A nanobody against a DUF721 domain-containing protein

The surface this nanobody covers is mostly helical, with a nonpolar patch of methionine, isoleucine, leucine and valine side chains alongside charged glutamates and lysines. It belongs to the target, a DUF721 domain-containing protein from a Saprospirales bacterium. Every structure and binding effect described here is computed, not measured.

The target sequence, which may be one domain of the protein: MFHKKYNDRKISEVLDEFIQKNKRIQIHHELKLIQDAWKSEMGDMINGYTSKFFIKHGKLEITLTSAPLRAELSMSKPKVIKLLNEKIGYHIIKEIVLR

The starting nanobody: QVQLVESGGGLVQAGGSLRLSCAASGRTSSLRIMGWFRQAPGKEREIVGAINLKIDLTYYADSVRGRVTISRDYAQNTVYLQMNSLKPEDTAVYYCAAKRSPGGFGKLRPDDMDYWGQGTQVTVSS

Backbone model:
Amino acid sequence: MFHKKYNDRKISEVLDEFIQKNKRIQIHHELKLIQDAWKSEMGDMINGYTSKFFIKHGKLEITLTSAPLRAELSMSKPKVIKLLNEKIGYHIIKEIVLR
Amino acid sequence: QVQLVESGGGLVQAGGSLRLSCAASGRTSSLRIMGWFRQAPGKEREIVGAINLKIDLTYYADSVRGRVTISRDYAQNTVYLQMNSLKPEDTAVYYCAAKRSPGGFGKLRPDDMDYWGQGTQVTVSS
């Protein structure tokens, strides 16, 4: 049943949808840059234990399947942030959370 | 282009401690990993532990985990191996090695390393 008139939508609703779509595209682009930098800079062993990335407002969440690796990397977060942002070429990452 | 010089080896009684040093010189800014290998008589050269030089992440072989610590001195381009609770089976020639790429960290093989020191003897007596 599609009898609701689609032209009843306000211009603000159409603008909101456009803005949300562009935010998703930007997040996907940022994640691609981060994943590529991680793959090239961290090496095979660390990449083998890495399962998920998520970023919001500069907060990068990384899921690691090794508790010992998670503990060791927690000691090095500022250096990892610097290494990744330098490889990416601009400051996407402000903080890292290891899960 | 890179020279590695180990020091600190010697004779020590079981249960004792020893600190090895590896001084790096030359184009050391290209290095991504430094590590320690050892070779006992009649055995293959094996990893002891390593450090990723960009993020200071350390890795240790299971046979020495809990008994060794790798640290570094940025001012002197030196990596240390602190060995505690030494056992006769730790007797070996210990080699410093270095690598220009981060690949293989945690599964380093001798063939993966770009530079080697000449080695220092560690002998642990009963």

Residues are numbered sequentially along each chain, not by an antibody scheme, and CDR1, CDR2 and CDR3 are the nanobody's binding loops. Each trial mutates the current lead, meaning the best binder so far.

Binder Ile55, in CDR2, rests against target Met42, Lys79, Val80 and Leu83, and its backbone hydrogen-bonds to target Ser76. Is I55Q harmful or helpful to the complex? It is predicted to be very harmful, and is dropped. The variant cannot be placed reliably on the target. Glutamine's polar amide is probably a poor substitute for a hydrocarbon that fits this greasy site.

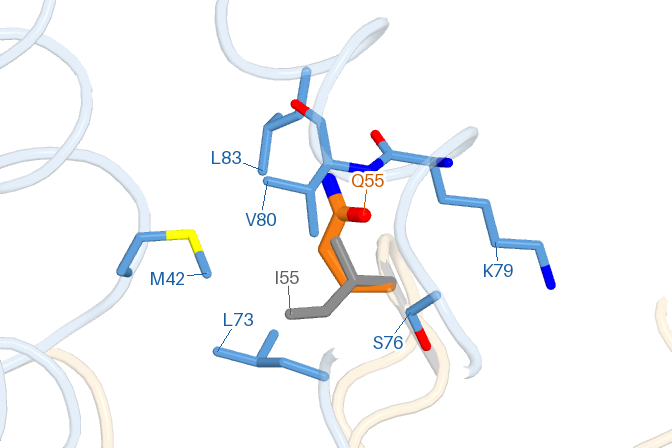
The I55Q variant is overlaid on the earlier pose near target Met42, Val80 and Leu83, with the old side chain gray, the new one orange and target residues blue. These views use one predicted model apiece and draw its polar contacts as dashes; some don't hold up in repeat predictions, and the text doesn't count them.

In the binder's CDR3, Pro102 lies against target Glu41 and Gly43, while Met113 makes no lasting target contact. Do P102R and M113I together push affinity up or down? Sharply down, by prediction, so the current lead stays. No dependable binding geometry emerges. Either mutation could alter the loop's shape, and this trial cannot separate their effects.

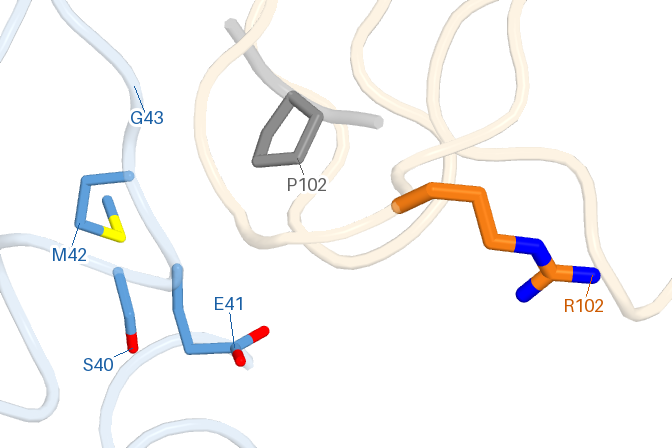
P102R is overlaid on the earlier pose beside target Ser40, Glu41, Met42 and Gly43.

Neither Gly104 nor Asp111 in the binder's CDR3 touches the target consistently. What binding outcome would you expect from G104L with D111S? Binding is expected to be comparable to the current lead's, and the pair is not kept. Leu104 only grazes target Met45 and Ile46, and Ser111 finds no regular partner. The added nonpolar contact may be too slight to matter.

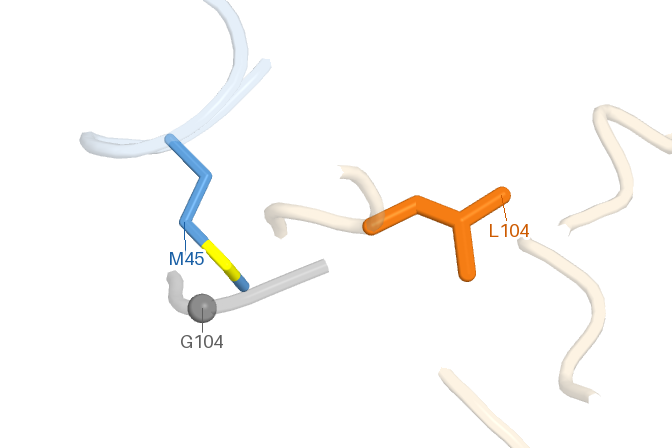
G104L is shown near target Met45, with the old binder overlaid on the new pose.

Binder Ile55 sits among target Met42, Lys79, Val80 and Leu83. Does I55L improve binding, or is it a liability? Neither: it is predicted to be about neutral, and isoleucine stays. Leu55 keeps the same neighbours and the backbone hydrogen bond to target Ser76. The site appears to accept a differently branched hydrocarbon of the same size.

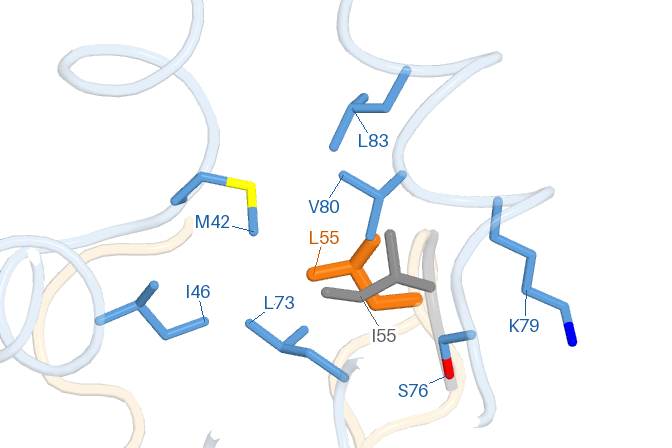
I55L is shown among target Met42, Ser76, Lys79, Val80 and Leu83.

Next to binder Ile55 and its nonpolar contacts, binder Asp56 leans on target Lys79 and forms a salt bridge with it. Does a variant with I55Y and D56E outperform the current lead? No, it underperforms in predicted binding and is set aside. Its placement is uncertain. Tyrosine may be too bulky for the site, or the longer glutamate may misalign the salt bridge despite keeping its charge.

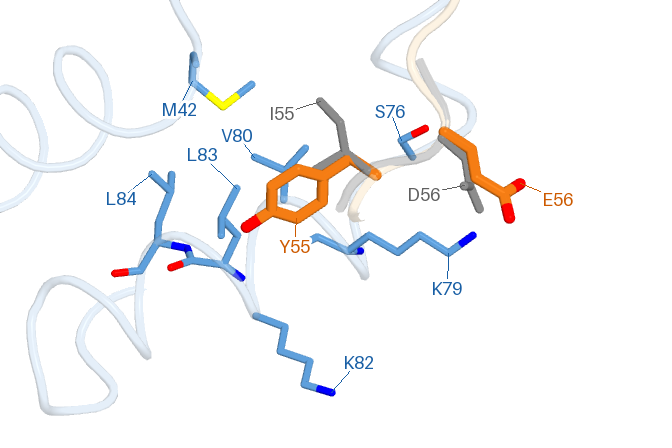
I55Y and D56E are overlaid on the earlier pose near target Met42, Lys79, Val80 and Leu83.

Would you expect I55V, at the binder position touching target Met42, Lys79, Val80 and Leu83, to destabilise the complex? Yes, the complex is predicted to be strongly destabilised, and the mutation is discarded. There is no trustworthy model of its contacts. Valine is nonpolar but one carbon smaller than isoleucine or leucine, which suggests that the side chain must also reach far enough to fill the site.

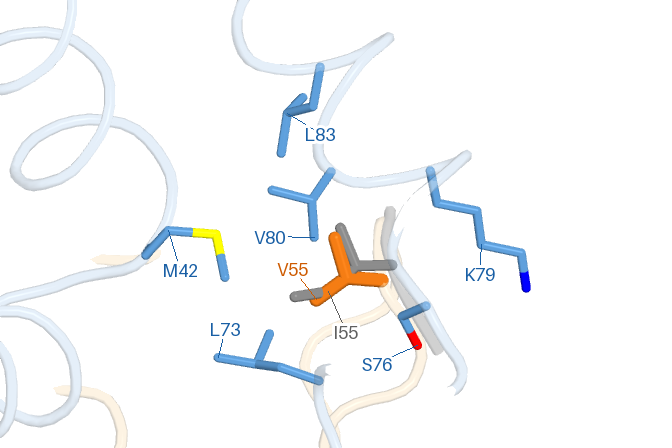
I55V is shown with target Met42, Leu73, Lys79, Val80 and Leu83.

Binder Arg32, in CDR1, forms a salt bridge with target Glu41 and a hydrogen bond to its backbone. Is R32W harmful or helpful? Harmful, according to the prediction, so arginine remains. The variant's position on the target is unresolved, but tryptophan has no positive charge to pair with the glutamate, and its rigid rings may be hard to accommodate.

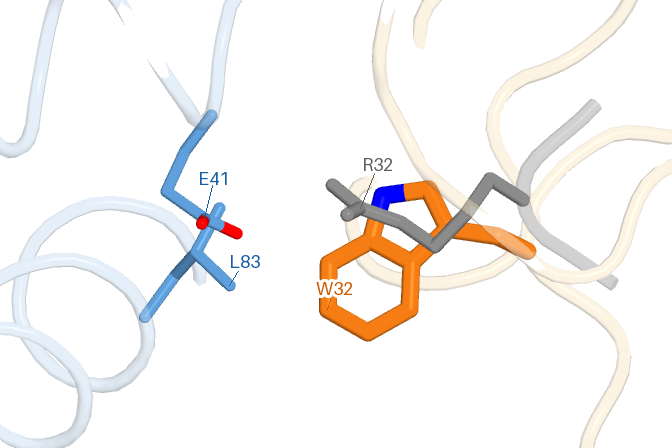
R32W is shown with target Glu41 and Leu83.

Binder Phe105, in CDR3, lies against target Met45, and binder Ile55 occupies the site around target Val80. Do I55L and F105Y move affinity up or down? In neither direction, the prediction suggests, and neither is adopted. Leu55 preserves isoleucine's contacts, and Tyr105 still meets target Met45. An aromatic ring seems to suit the methionine with or without a hydroxyl.

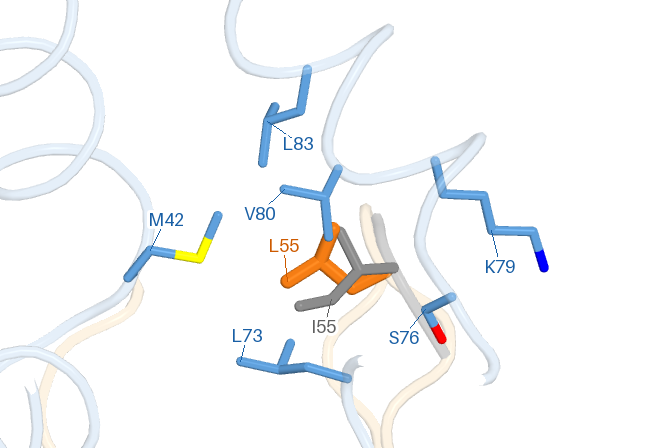
I55L is shown beside target Met42, Ser76, Lys79, Val80 and Leu83.

Binder Pro102 contacts target Glu41 and Gly43, while Gly106, further along CDR3, just brushes target Met45. How should P102R with G106D compare with the current lead? Predicted binding improves, and this variant becomes the current lead. Arg102 lies against target Glu41 and forms a salt bridge with it. Asp106 meets target Gly43 and Asp44 and hydrogen-bonds to the latter's backbone. Elsewhere, binder Thr58 gains a backbone hydrogen bond to target Glu72, and binder Arg32 loses its bond to the backbone of target Glu41.

The new polar contacts apparently outweigh two close approaches of like charge, binder Arg102 to target Lys87 and binder Asp106 to target Asp44. Neither mutation can take sole credit, and the poor showing of P102R alongside M113I suggests that the rest of the loop matters.

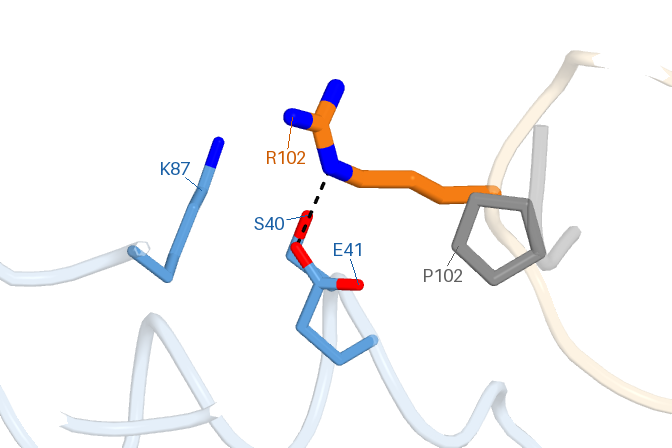
P102R is shown near target Ser40, Glu41 and Lys87, with the old binder overlaid on the new pose.

In the current lead, Leu57 of CDR2 nestles among target Ile46, Leu69, Glu72 and Leu73. Is L57H an improvement or a liability? It is a serious predicted liability and is rejected. No convincing bound arrangement is found. Histidine's flat, polar ring probably matches this largely aliphatic site less well than leucine does.

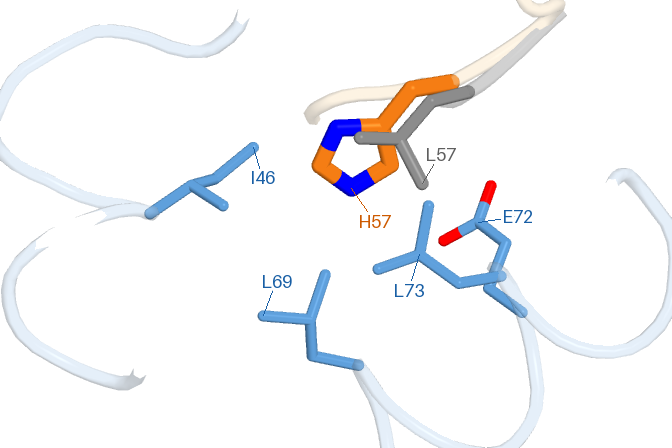
L57H is overlaid on the earlier pose among target Ile46, Leu69, Glu72 and Leu73.

Binder Tyr59, in CDR2, rests on target Met45, and binder Asp106 engages target Gly43 and Asp44. Is it fair to say that Y59L with D106R outperforms the current lead? No, its computed binding is far poorer, and both mutations are dropped. The new contacts cannot be assigned. Losing the ring against methionine could hurt, as could replacing aspartate's short hydrogen-bond acceptor with a long donor, but their shares are unknown.

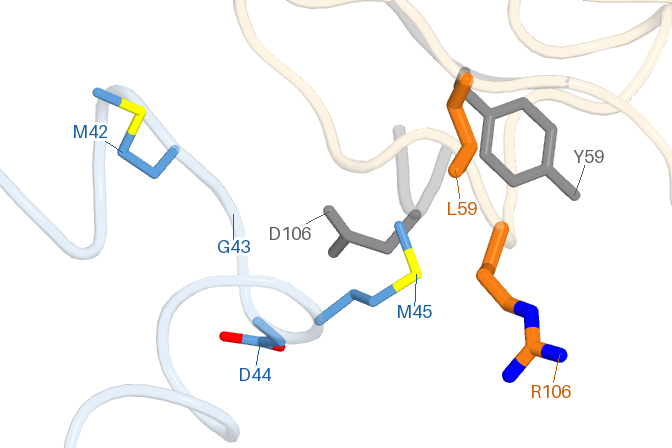
D106R and Y59L are overlaid on the earlier pose beside target Met42, Gly43, Asp44 and Met45.

Binder Leu57 touches target Ile46, Leu69, Glu72 and Leu73, and binder Phe105 touches target Met45. Would you expect L57W with F105L to destabilise the complex? Yes, and severely in the prediction, so the current lead is unchanged. The variant has no well-defined position on the target. Tryptophan may overfill leucine's site, and Leu105 may cover the methionine less well than a ring, though neither effect is isolated.

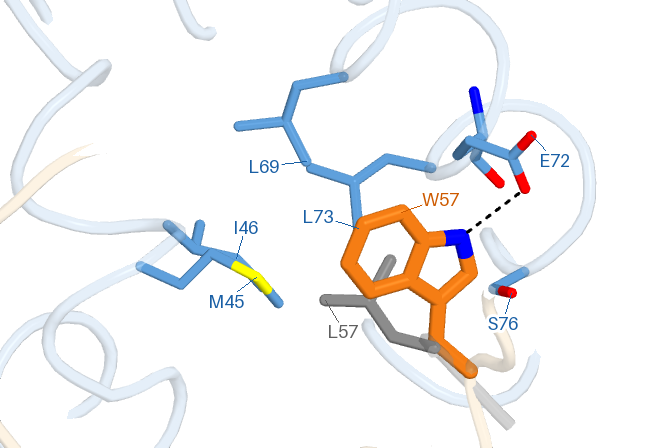
L57W is shown with target Met45, Ile46, Leu69, Glu72 and Leu73.

Is L57M, at the same binder position among target Ile46, Leu69, Glu72 and Leu73, harmful or helpful? It is modelled as very harmful and is not retained. The bound structure is unclear. Because methionine is nonpolar and close to leucine in size, the result suggests that leucine's branched shape matters here.

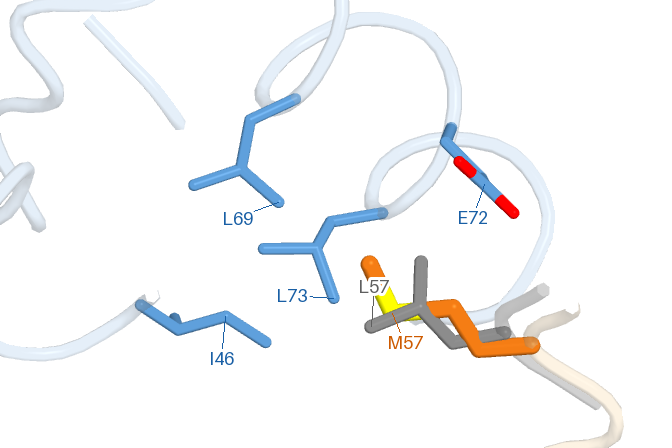
L57M is shown among target Ile46, Leu69, Glu72 and Leu73.

Binder Gly104 now lightly skims target Glu41, Met42 and Gly43. Which way do you think G104N pushes affinity? Predicted affinity goes far down, and glycine stays. No reliable complex is available to explain why. Leucine was tolerated here alongside D111S in the starting design, so perhaps the loop carrying Arg102 and Asp106 leaves less room for a side chain or depends more on glycine's flexibility.

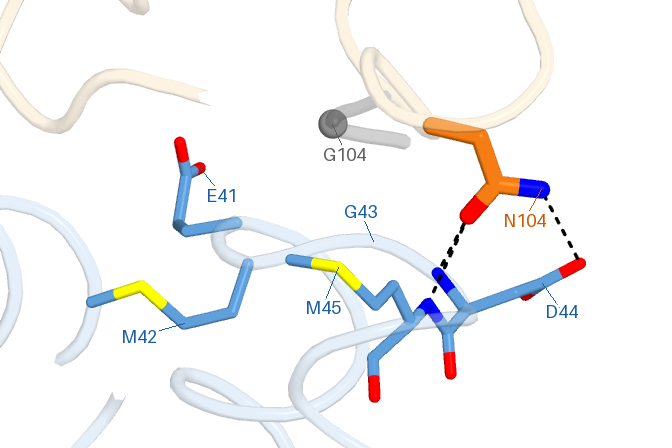
G104N is shown beside the target stretch from Glu41 to Met45.

Binder Asp56 pairs with target Lys79, and binder Gly104 makes glancing contact with target Glu41, Met42 and Gly43. What is the expected outcome of D56R with G104T? Binding is predicted to be greatly impaired relative to the current lead, and the pair is discarded. How the variant would sit is uncertain. Arginine could repel the lysine, and threonine could crowd or stiffen CDR3, so either may be responsible.

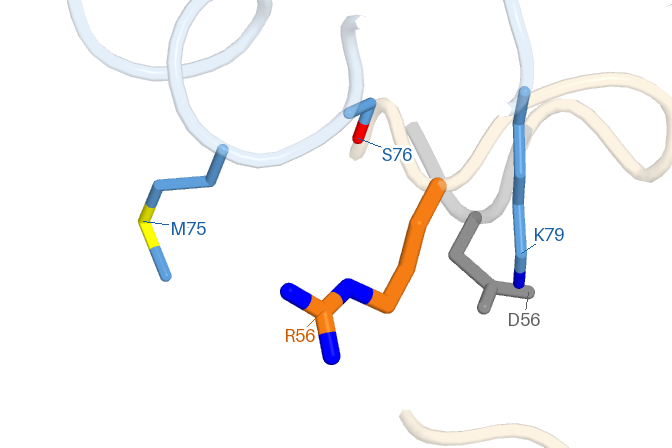
D56R is shown with target Met75, Ser76 and Lys79.

Binder Asp112, in CDR3, has no persistent contact with the target. Does D112G improve binding, or is it a liability? It greatly improves predicted binding, and the variant becomes the current lead. Gly112 also lacks a regular target partner, but binder Gly104 gains a backbone-to-backbone hydrogen bond with target Glu41. The effect is presumably indirect: removing the charged side chain or freeing the backbone may let CDR3 settle better against the target.

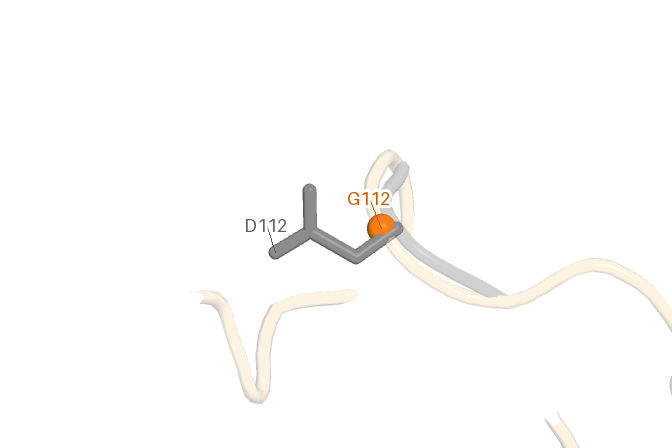
D112G is shown with no target residue near enough to be drawn.

Binder Asn52, in CDR2, and Asp111, in CDR3, both lack consistent target contacts. Does N52Y with D111S outperform the current lead? No, it falls far short in predicted binding and is not kept. Tyr52 makes only faint contact with target Met42 and Ile46, and Ser111 makes none that lasts. Binder Lys54 gains a salt bridge with target Glu41, but binder Thr58 loses its backbone hydrogen bond to target Glu72. Binder Tyr59 and Arg102 also lose their close fit against target Met45 and Glu41, respectively. The bulky tyrosine may shift the interface, though it is not tested alone.

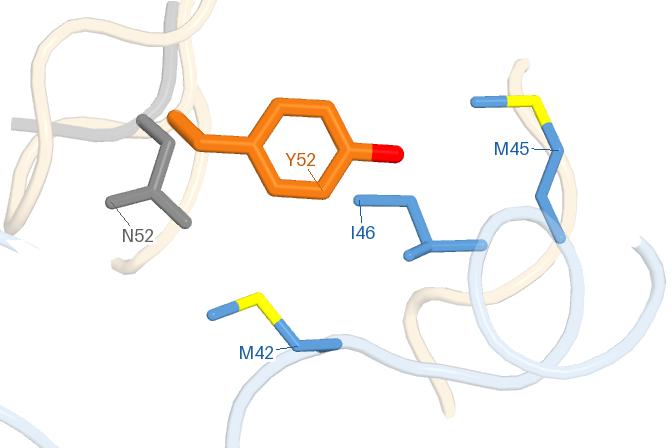
N52Y is shown with target Met42, Met45 and Ile46.

The best design overall carries P102R, G106D and D112G. It is predicted to bind far better than the starting nanobody, with moderate confidence in its modelled interface.

Its sequence: QVQLVESGGGLVQAGGSLRLSCAASGRTSSLRIMGWFRQAPGKEREIVGAINLKIDLTYYADSVRGRVTISRDYAQNTVYLQMNSLKPEDTAVYYCAAKRSRGGFDKLRPDGMDYWGQGTQVTVSS

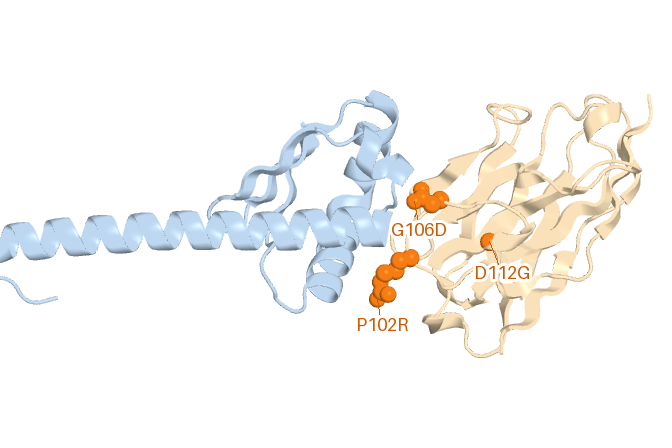
The whole final complex is shown with the target pale blue, the binder pale orange and the side chains that differ from the start as orange spheres.

The predictions favor a binder whose CDR2 fits the target's nonpolar patch closely. Binder position 55 needs isoleucine or leucine against target Met42, Val80 and Leu83, and position 57 does best with leucine against target Ile46, Leu69 and Leu73. Aromatic rings at binder positions 59 and 105 meet target Met45, with phenylalanine or tyrosine acceptable at 105.

Around that core, the favored design offers polar partners. Binder Arg32 and Arg102 pair with target Glu41, binder Asp56 and framework Tyr74 engage target Lys79, and binder Thr58 hydrogen-bonds to target Glu72. In CDR3, Gly103 and Gly104 bond backbone to backbone with target Ser40 and Glu41, Asp106 bonds to the backbone of target Asp44 and Met45, and glycine is preferred to aspartate at 112. The predictions argue against polar, smaller or bulkier side chains at binder position 55, against even a similar-sized replacement for Leu57, and against giving up Arg32 or, in this form of the loop, Gly104.